# Sequence edits to a minibinder against TsaE

The target was TsaE from Desulfobulbales, the tRNA (adenosine(37)-N6)-threonylcarbamoyltransferase complex ATPase subunit type 1.

Target sequence: MKSGFSIRIKTIQETERIGEILGRKAIGGDVLCLRGDLGAGKTTLTQSIARGLEVPEKYYVSSPSFTILHEYSGRISLYHMDFYRLSGSNEVIELGFEELFYLDGLTVIEWPERAEDILPERRIDIDIRLEEDEERILSFSSDDEVYLKILKEKLCG

Starting binder sequence: ERSLEVRVERLSARFGQLTIRVGDHSFRLVFLTSGPRGFILDPREAERDDPARQRLQQALRDFASKPEPTEEARRRLIEAAAEFARAADASERV

Modelled complex:
Amino acid sequence: MKSGFSIRIKTIQETERIGEILGRKAIGGDVLCLRGDLGAGKTTLTQSIARGLEVPEKYYVSSPSFTILHEYSGRISLYHMDFYRLSGSNEVIELGFEELFYLDGLTVIEWPERAEDILPERRIDIDIRLEEDEERILSFSSDDEVYLKILKEKLCG
Amino acid sequence: ERSLEVRVERLSARFGQLTIRVGDHSFRLVFLTSGPRGFILDPREAERDDPARQRLQQALRDFASKPEPTEEARRRLIEAAAEFARAADASERV
Repeated sequence: MKSGFSIRIKTIQETERIGEILGRKAIGGDVLCLRGDLGAGKTTLTQSIARGLEVPEKYYVSSPSFTILHEYSGRISLYHMDFYRLSGSNEVIELGFEELFYLDGLTVIEWPERAEDILPERRIDIDIRLEEDEERILSFSSDDEVYLKILKEKLCG
Repeated sequence: ERSLEVRVERLSARFGQLTIRVGDHSFRLVFLTSGPRGFILDPREAERDDPARQRLQQALRDFASKPEPTEEARRRLIEAAAEFARAADASERV
């Protein structure tokens, strides 16, 4: 059973702060899988992660629904993937995206459910749930308990 | 002035790739090419008050709207990407 922890978010500024910390503290090979309904805040979180990675904001292109991969240069590379429109894991493999999971960049995957069977074992799943009053709950989980503990220390320490 | 390279290529029947390099920075987009149907506008595109970014996004939509994009659509995408990169670079030097 996965270990996990949750953070309650009362404002968009808190989402942005968490994203900036995630980007600033990311090391090569980190993989974040963002889950949650459309409009839950996945793109806001990703934009804040990019800011924490020192991706110059002027080069950041918002993720239109028809783009699948955005690759940016920052402190380390950012591989922002959105699998919503993919037919399944076979297209991820055919496009060569699976190899990016294991490079020295940060991979952020939206809609990982579309390719669940190829996701790396060492990853953090972040579930963003919209609550009443515009609040959100960010639930972090991983099968890798050491990785999760390190992440919790980076966010809460 | 920083170097600028823009490249557009087809990866497969369903996907295209745009690569932009300006100085030490680069970015790469992989996008769906064979139909506008099912495109979902992201509400967070409220950052659309950046005209160069808006034109790049529109050029991407136009290029991706057909299975066989026209040479004109390709040219417009390359021009929009170059404008975006130059505008971003000029902002960085301020």

All structures and binding effects described here were predicted by computation, and none was measured.

## Round 1: L29T and F39W

The L29T/F39W variant showed poorer predicted binding than the starting design. Originally, the binder's Leu29, in strand 3, lay against target His70, and its loop residue Phe39 against target Phe66. The variant could not be placed reliably on the target, so its contacts were unknown. A smaller, polar threonine may have weakened packing, or tryptophan may have crowded the loop, but the effects could not be separated. The starting sequence remained the working design.

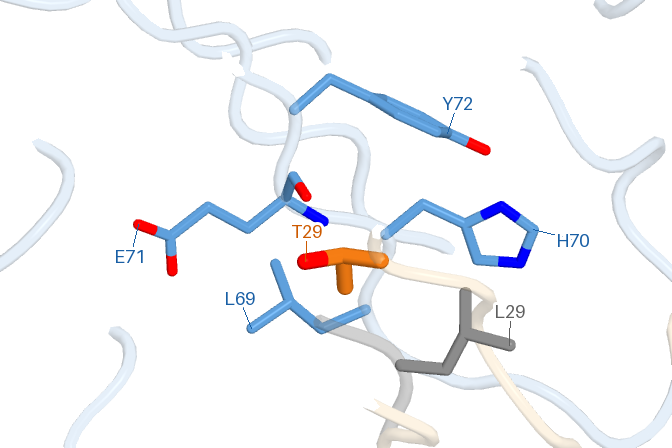
L29T overlaid on the earlier pose, with the old side chain in gray, the new one in orange, and target Leu69, His70, Glu71 and Tyr72 in blue. In every panel, a dashed line is a polar contact in that particular model; the discussion ignores those that don't recur across predictions.

## Round 2: R28P

With R28P, the binder's affinity was predicted to fall. Binder Arg28, in strand 3, had engaged target Glu71 through backbone hydrogen bonding, packing and a salt bridge. No dependable binding pose emerged for the variant. Proline lacks both the positive charge and the backbone NH, and fits poorly within strands, so it plausibly disrupted pairing with the target's strand. The edit was discarded.

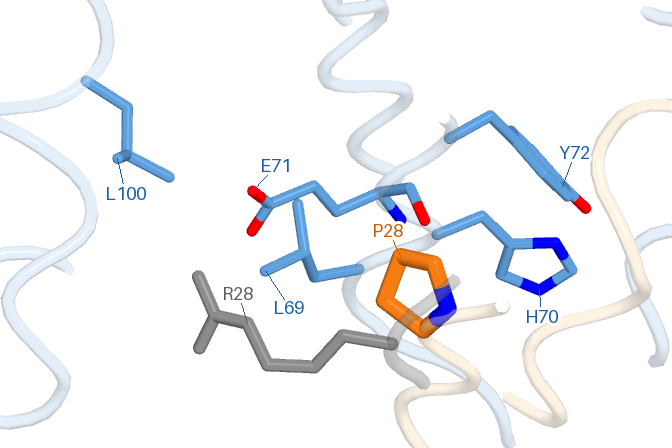
R28P superimposed on the earlier pose, beside target Leu69, His70, Glu71, Tyr72 and Leu100.

## Round 3: L32M

Modelled binding of the target remained comparable after L32M. Like leucine, methionine at this strand 3 position formed a backbone hydrogen bond with target Phe66 and rested against target Arg85. It also reached target Ile68, while binder Ala64 lost contact with Phe66. The similarly sized nonpolar side chains appeared interchangeable, and Leu32 was retained.

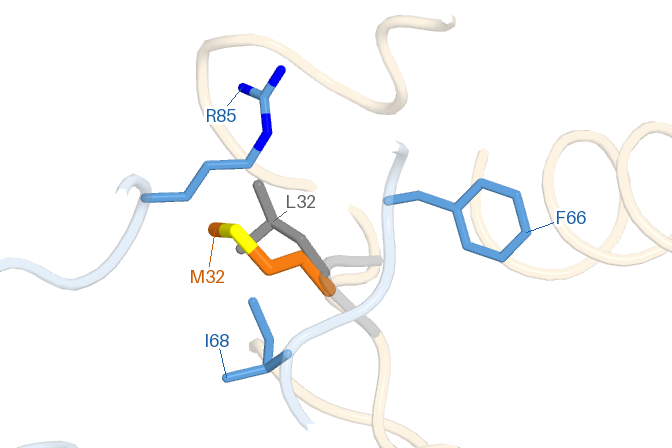
L32M with target Phe66, Ile68 and Arg85.

## Round 4: G35V

G35V probably improved binding, according to the prediction. Gly35, in a binder loop, had made no consistent contact with the target. Valine packed against target Phe66, and binder Leu32 gained packing there too. The added nonpolar group may have completed the enclosure of an aromatic ring already bordered by the binder's strand 3 and helix 2. G35V entered the working design.

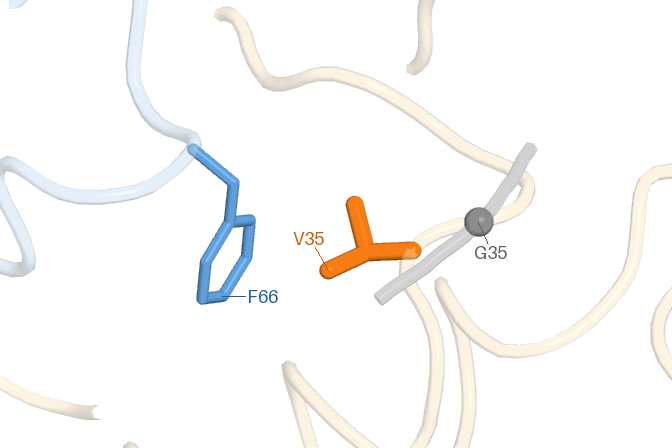
G35V beside target Phe66.

## Round 5: E45F

In the model, E45F likely made the binder looser than the working design. Glu45, in binder helix 1, had touched target Ser62 and Ser63, whereas phenylalanine touched only Ser62. Elsewhere, binder Arg53 gained a hydrogen bond to the backbone of target Lys58, and binder Leu56 lost contact with target Val61. A bulky ring may have fitted poorly against the serines in this arrangement of the interface. The edit was not kept.

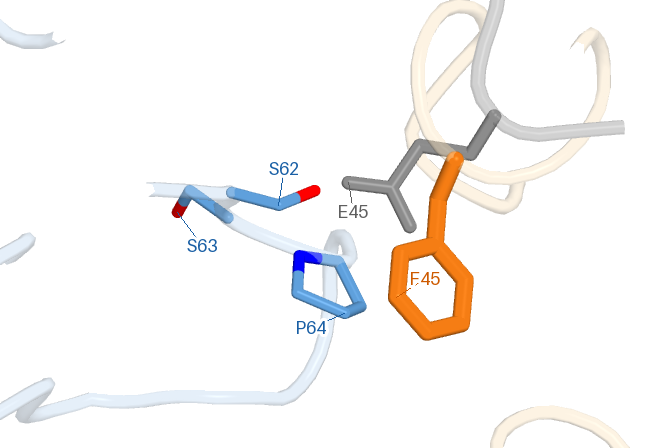
E45F near target Ser62, Ser63 and Pro64.

## Round 6: L29I and R53E

Predicted binding after L29I and R53E was stronger. In binder strand 3, Leu29 had contacted target Val61 and His70, while Ile29 contacted Thr67 and His70. In helix 2, Arg53 had hydrogen-bonded to the backbone of target Tyr60. Glu53 instead lay against target Val61 and hydrogen-bonded to both the backbone and side chain of target Ser62.

Nearby, binder Asp42 gained contact with target Ser65, binder Glu45 exchanged target Ser62 for Pro64, and binder Leu56 lost target Val61. A carboxylate readily accepts hydrogen bonds from serine's NH and hydroxyl, and isoleucine suits strands, so either edit could have contributed. Both were carried forward.

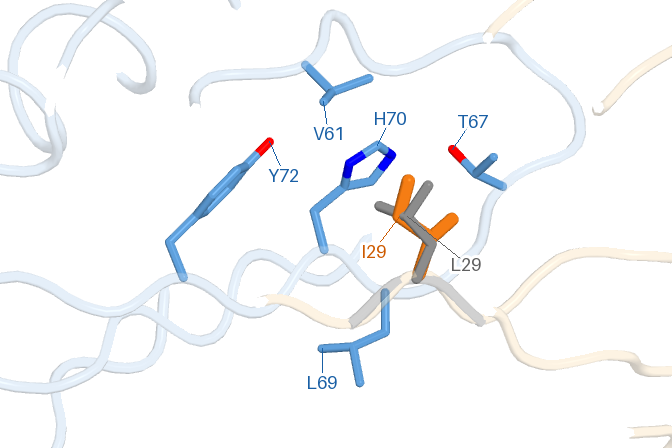
L29I among target Val61, Thr67, Leu69, His70 and Tyr72.

## Round 7: H25Y and Q57L

The H25Y/Q57L variant showed better computed binding. Binder Tyr25, in strand 3, preserved histidine's packing against target Pro56 and Tyr59, and also touched target Ser73 and hydrogen-bonded to its backbone. In helix 2, Leu57 gave up glutamine's hydrogen bond to the target Ser62 backbone, kept contact with Pro64 and added Val61.

Binder Phe27 gained packing against target Tyr59, although binder Ser26 lost its backbone hydrogen bonding with target Ser73. Tyrosine's longer reach and leucine's match to a nonpolar patch may have outweighed the losses, but neither edit was tested alone. Both joined the working design.

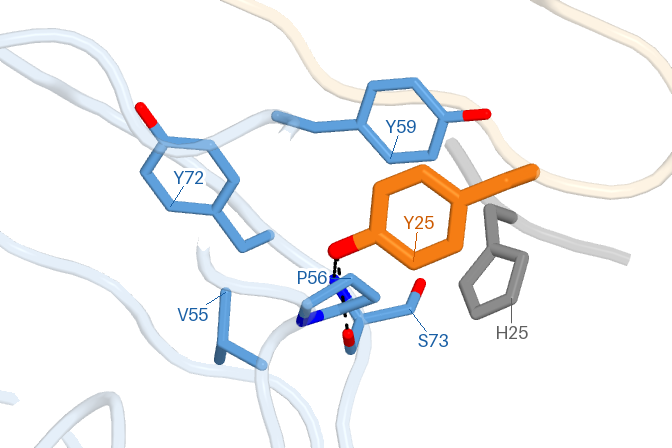
H25Y with target Val55, Pro56, Tyr59, Tyr72 and Ser73.

## Round 8: A88V

Were the binder to carry A88V, its affinity would be expected to fall. Alanine and valine at this helix 3 position both lay against target Lys58 and Tyr59, but the surrounding contacts changed. Binder Val22 lost target Tyr59, binder Ile29 lost target Val61, and binder Tyr25 lost its hydrogen bond to target Ser73. In exchange, binder Ser26 regained backbone bonding with Ser73, and binder Phe27 reached Val61. The branched side chain may have been too bulky for a close fit against this target loop. Ala88 was retained.

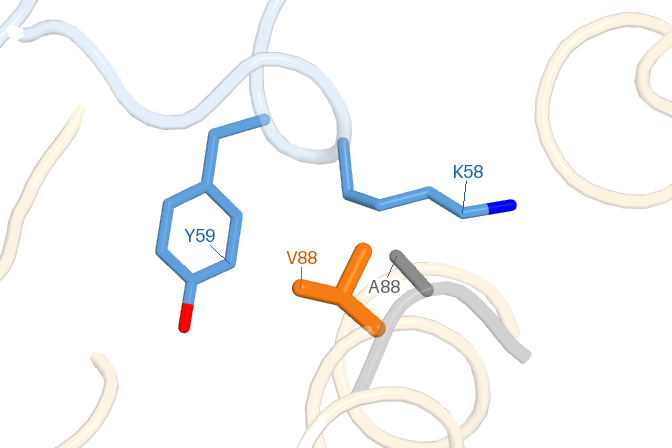
A88V beside target Lys58 and Tyr59.

## Round 9: F39E and E45F

Predicted binding of the target stayed comparable after F39E and E45F. Binder Phe39 had by now come to rest against target Arg85, and glutamate replaced that packing with a salt bridge. Binder Phe45 lost the contact that Glu45 had made with target Pro64 and found no stable alternative. The salt bridge may have offset a cost of E45F, or position 45 may have become more tolerant since round 6. Neither edit was adopted.

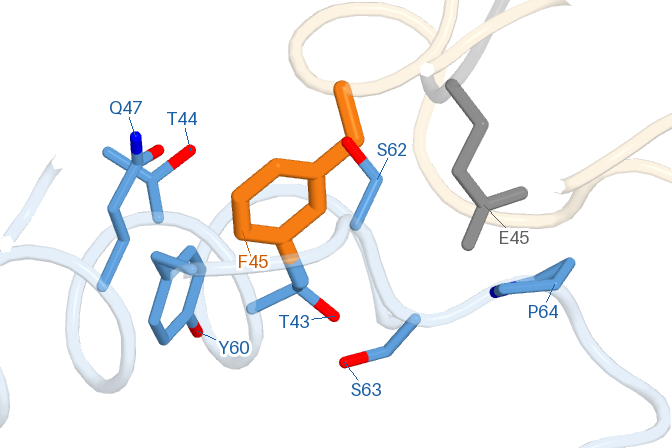
E45F with target Thr43, Thr44, Gln47, Tyr60, Ser62, Ser63 and Pro64.

## Round 10: V94F

V94F probably made no difference to modelled binding. Neither valine nor phenylalanine at the binder's C terminus made lasting contact with the target, so the larger side chain presumably had nothing to add to the interface. The working design was unchanged.

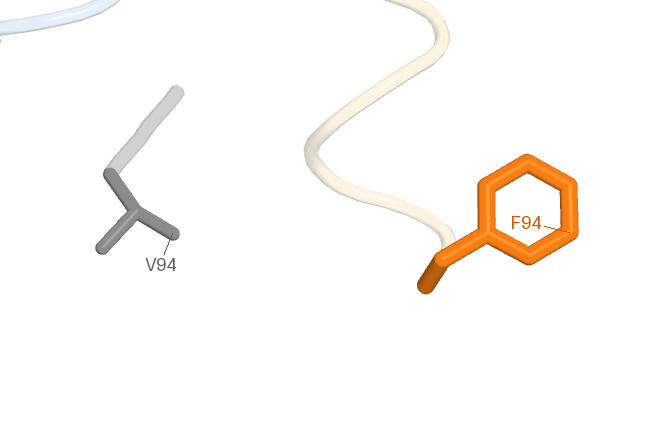
V94F, with the old binder overlaid on the new pose and no target residue close enough to draw.

## Round 11: R61V

R61V likely left the binder neither tighter nor looser in the prediction. Arginine and valine at this helix 2 position both contacted target Phe66, suggesting that the site called for nonpolar surface more than charge. Binder Arg14 gained a hydrogen bond to the backbone of target Arg85, without evident benefit. The binder kept Arg61.

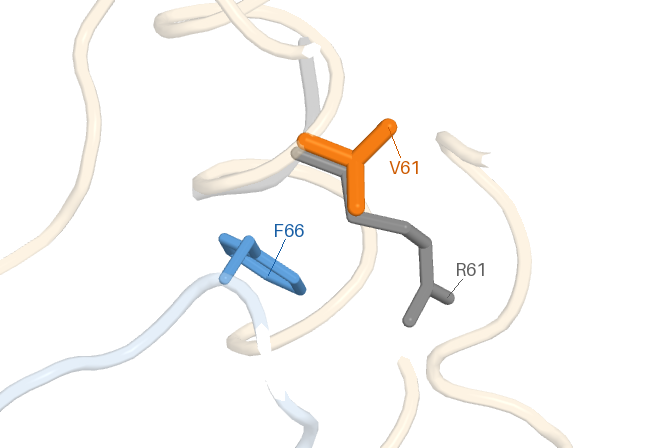
R61V next to target Phe66.

## Round 12: F27L and E45F

Computed binding after F27L and E45F was about the same. In binder strand 3, Phe27 had spanned target Tyr59 and Tyr72, whereas the smaller leucine reached only Tyr72. Binder Phe45 maintained glutamate's contact with target Pro64. Hydrogen bonding to target Ser73 passed from binder Tyr25 to Ser26, which may have compensated for the reduced packing. Both edits were set aside.

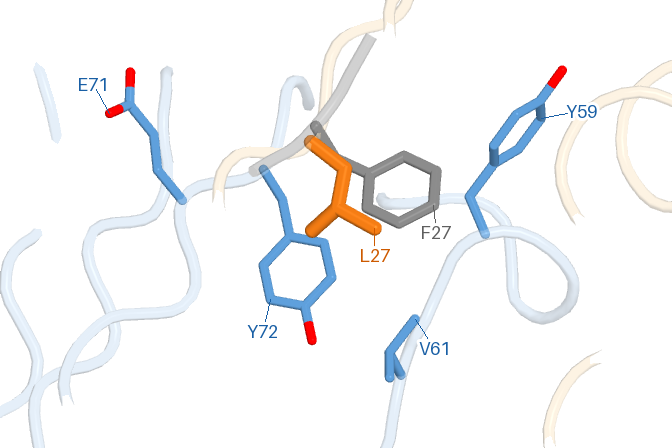
F27L among target Tyr59, Val61, Glu71 and Tyr72.

## Round 13: F15Y

The F15Y variant showed essentially unchanged predicted binding. Phe15, in binder strand 2, had nestled among target Ile68, Leu86, Glu91 and Leu95. Tyrosine packed against target Ile68, Glu94 and Leu95, and hydrogen-bonded to Glu91 and Glu94. These polar interactions may only have repaid the lost packing and the cost of removing water from the hydroxyl and carboxylates. Phe15 was retained.

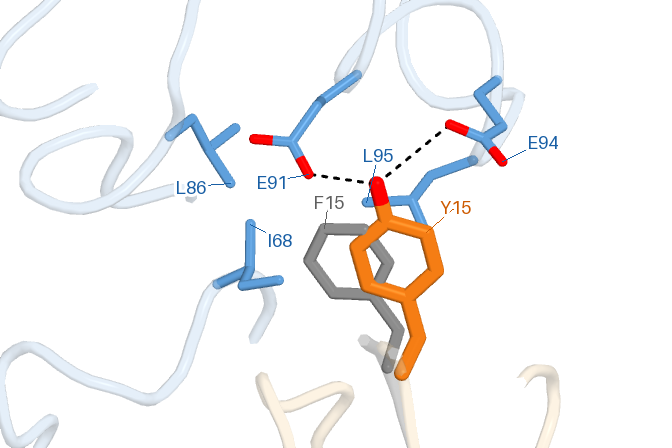
F15Y with target Ile68, Leu86, Glu91, Glu94 and Leu95.

## Round 14: V30M and F39D

With V30M and F39D, the binder's affinity was expected to hold steady. Binder Met30, in strand 3, preserved valine's backbone bonds to target Ile68 and Leu69 and its packing against Leu69 and Phe97, while adding packing against Ile68. Binder Asp39 replaced phenylalanine's packing against target Arg85 with a backbone hydrogen bond. Binder Arg14 also gained a hydrogen bond to the Arg85 backbone and packing against target Glu91. The contacts did not explain why these additions brought no advantage. Neither edit was kept.

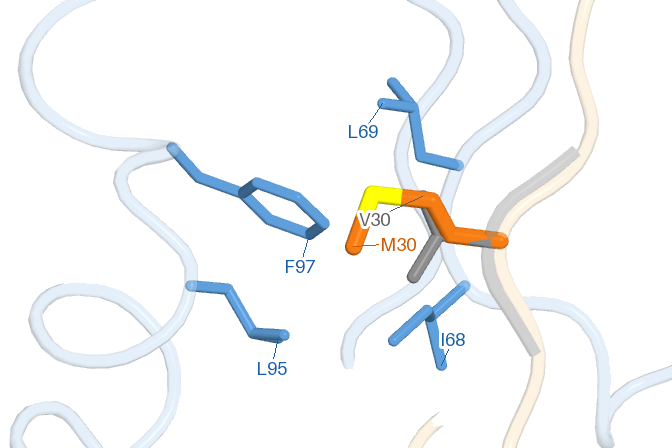
V30M beside target Ile68, Leu69, Leu95 and Phe97.

## Round 15: I40A and E45D

Modelled binding of the target remained comparable after I40A and E45D. Shortening the binder's loop residue Ile40 removed its contact with target Phe66, which binder Phe31 also lost. Binder Asp45 only grazed target Pro64, where the longer glutamate had packed. The remaining side chains around Phe66 may have covered it sufficiently. The edits were not carried forward.

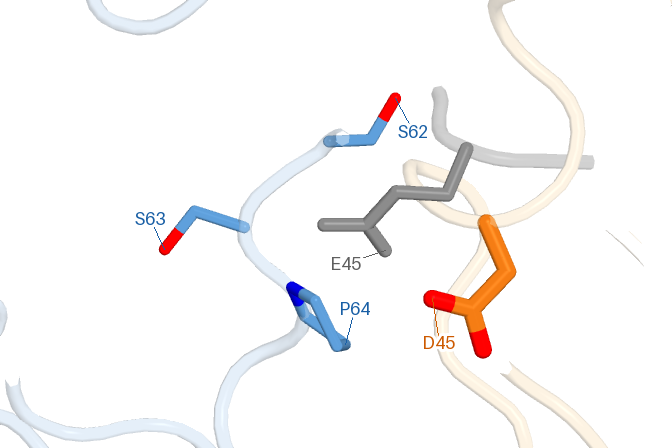
E45D near target Ser62, Ser63 and Pro64.

## Final design: H25Y, L29I, G35V, R53E and Q57L

The best design overall was the one reached in round 7. Its predicted binding was far better than that of the starting design, and its interface was modelled with confidence.

Final binder sequence: ERSLEVRVERLSARFGQLTIRVGDYSFRIVFLTSVPRGFILDPREAERDDPAEQRLLQALRDFASKPEPTEEARRRLIEAAAEFARAADASERV

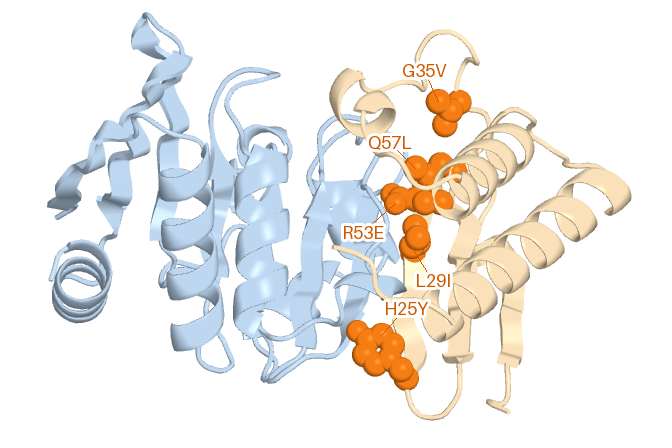
The final complex, with the target in pale blue, the binder in pale orange, and the side chains changed from the start as orange spheres.

## What the predictions favored against TsaE

The predictions favored a binder strand paired with the target from Phe66 to Glu71, through the backbones of binder Arg28, Val30 and Leu32. Arg28 also supplied a positive charge opposite Glu71, while positions 29 to 32 carried nonpolar side chains. Alongside them, binder Phe15 placed an aromatic ring against target Ile68, Leu86 and Leu95, and binder Arg14 formed a salt bridge with target Glu91.

The predicted gains lay mostly along the target's loop residues from Pro56 to Thr67. Valine at binder position 35, against target Phe66, was the only improvement traced to a single edit. The others came in pairs: Ile29 with Glu53, a hydrogen-bond acceptor for target Ser62, and Tyr25, reaching target Ser73, with nonpolar Leu57 against target Val61 and Pro64.

The predictions disfavored proline at binder position 28, valine in place of the small Ala88, and Thr29 combined with Trp39. Phenylalanine at position 45 was unfavorable alone and brought no gain in later combinations. Extra contacts at positions 15, 30 and 32 left predicted binding about the same, so a new contact was not in itself a sign of a better design.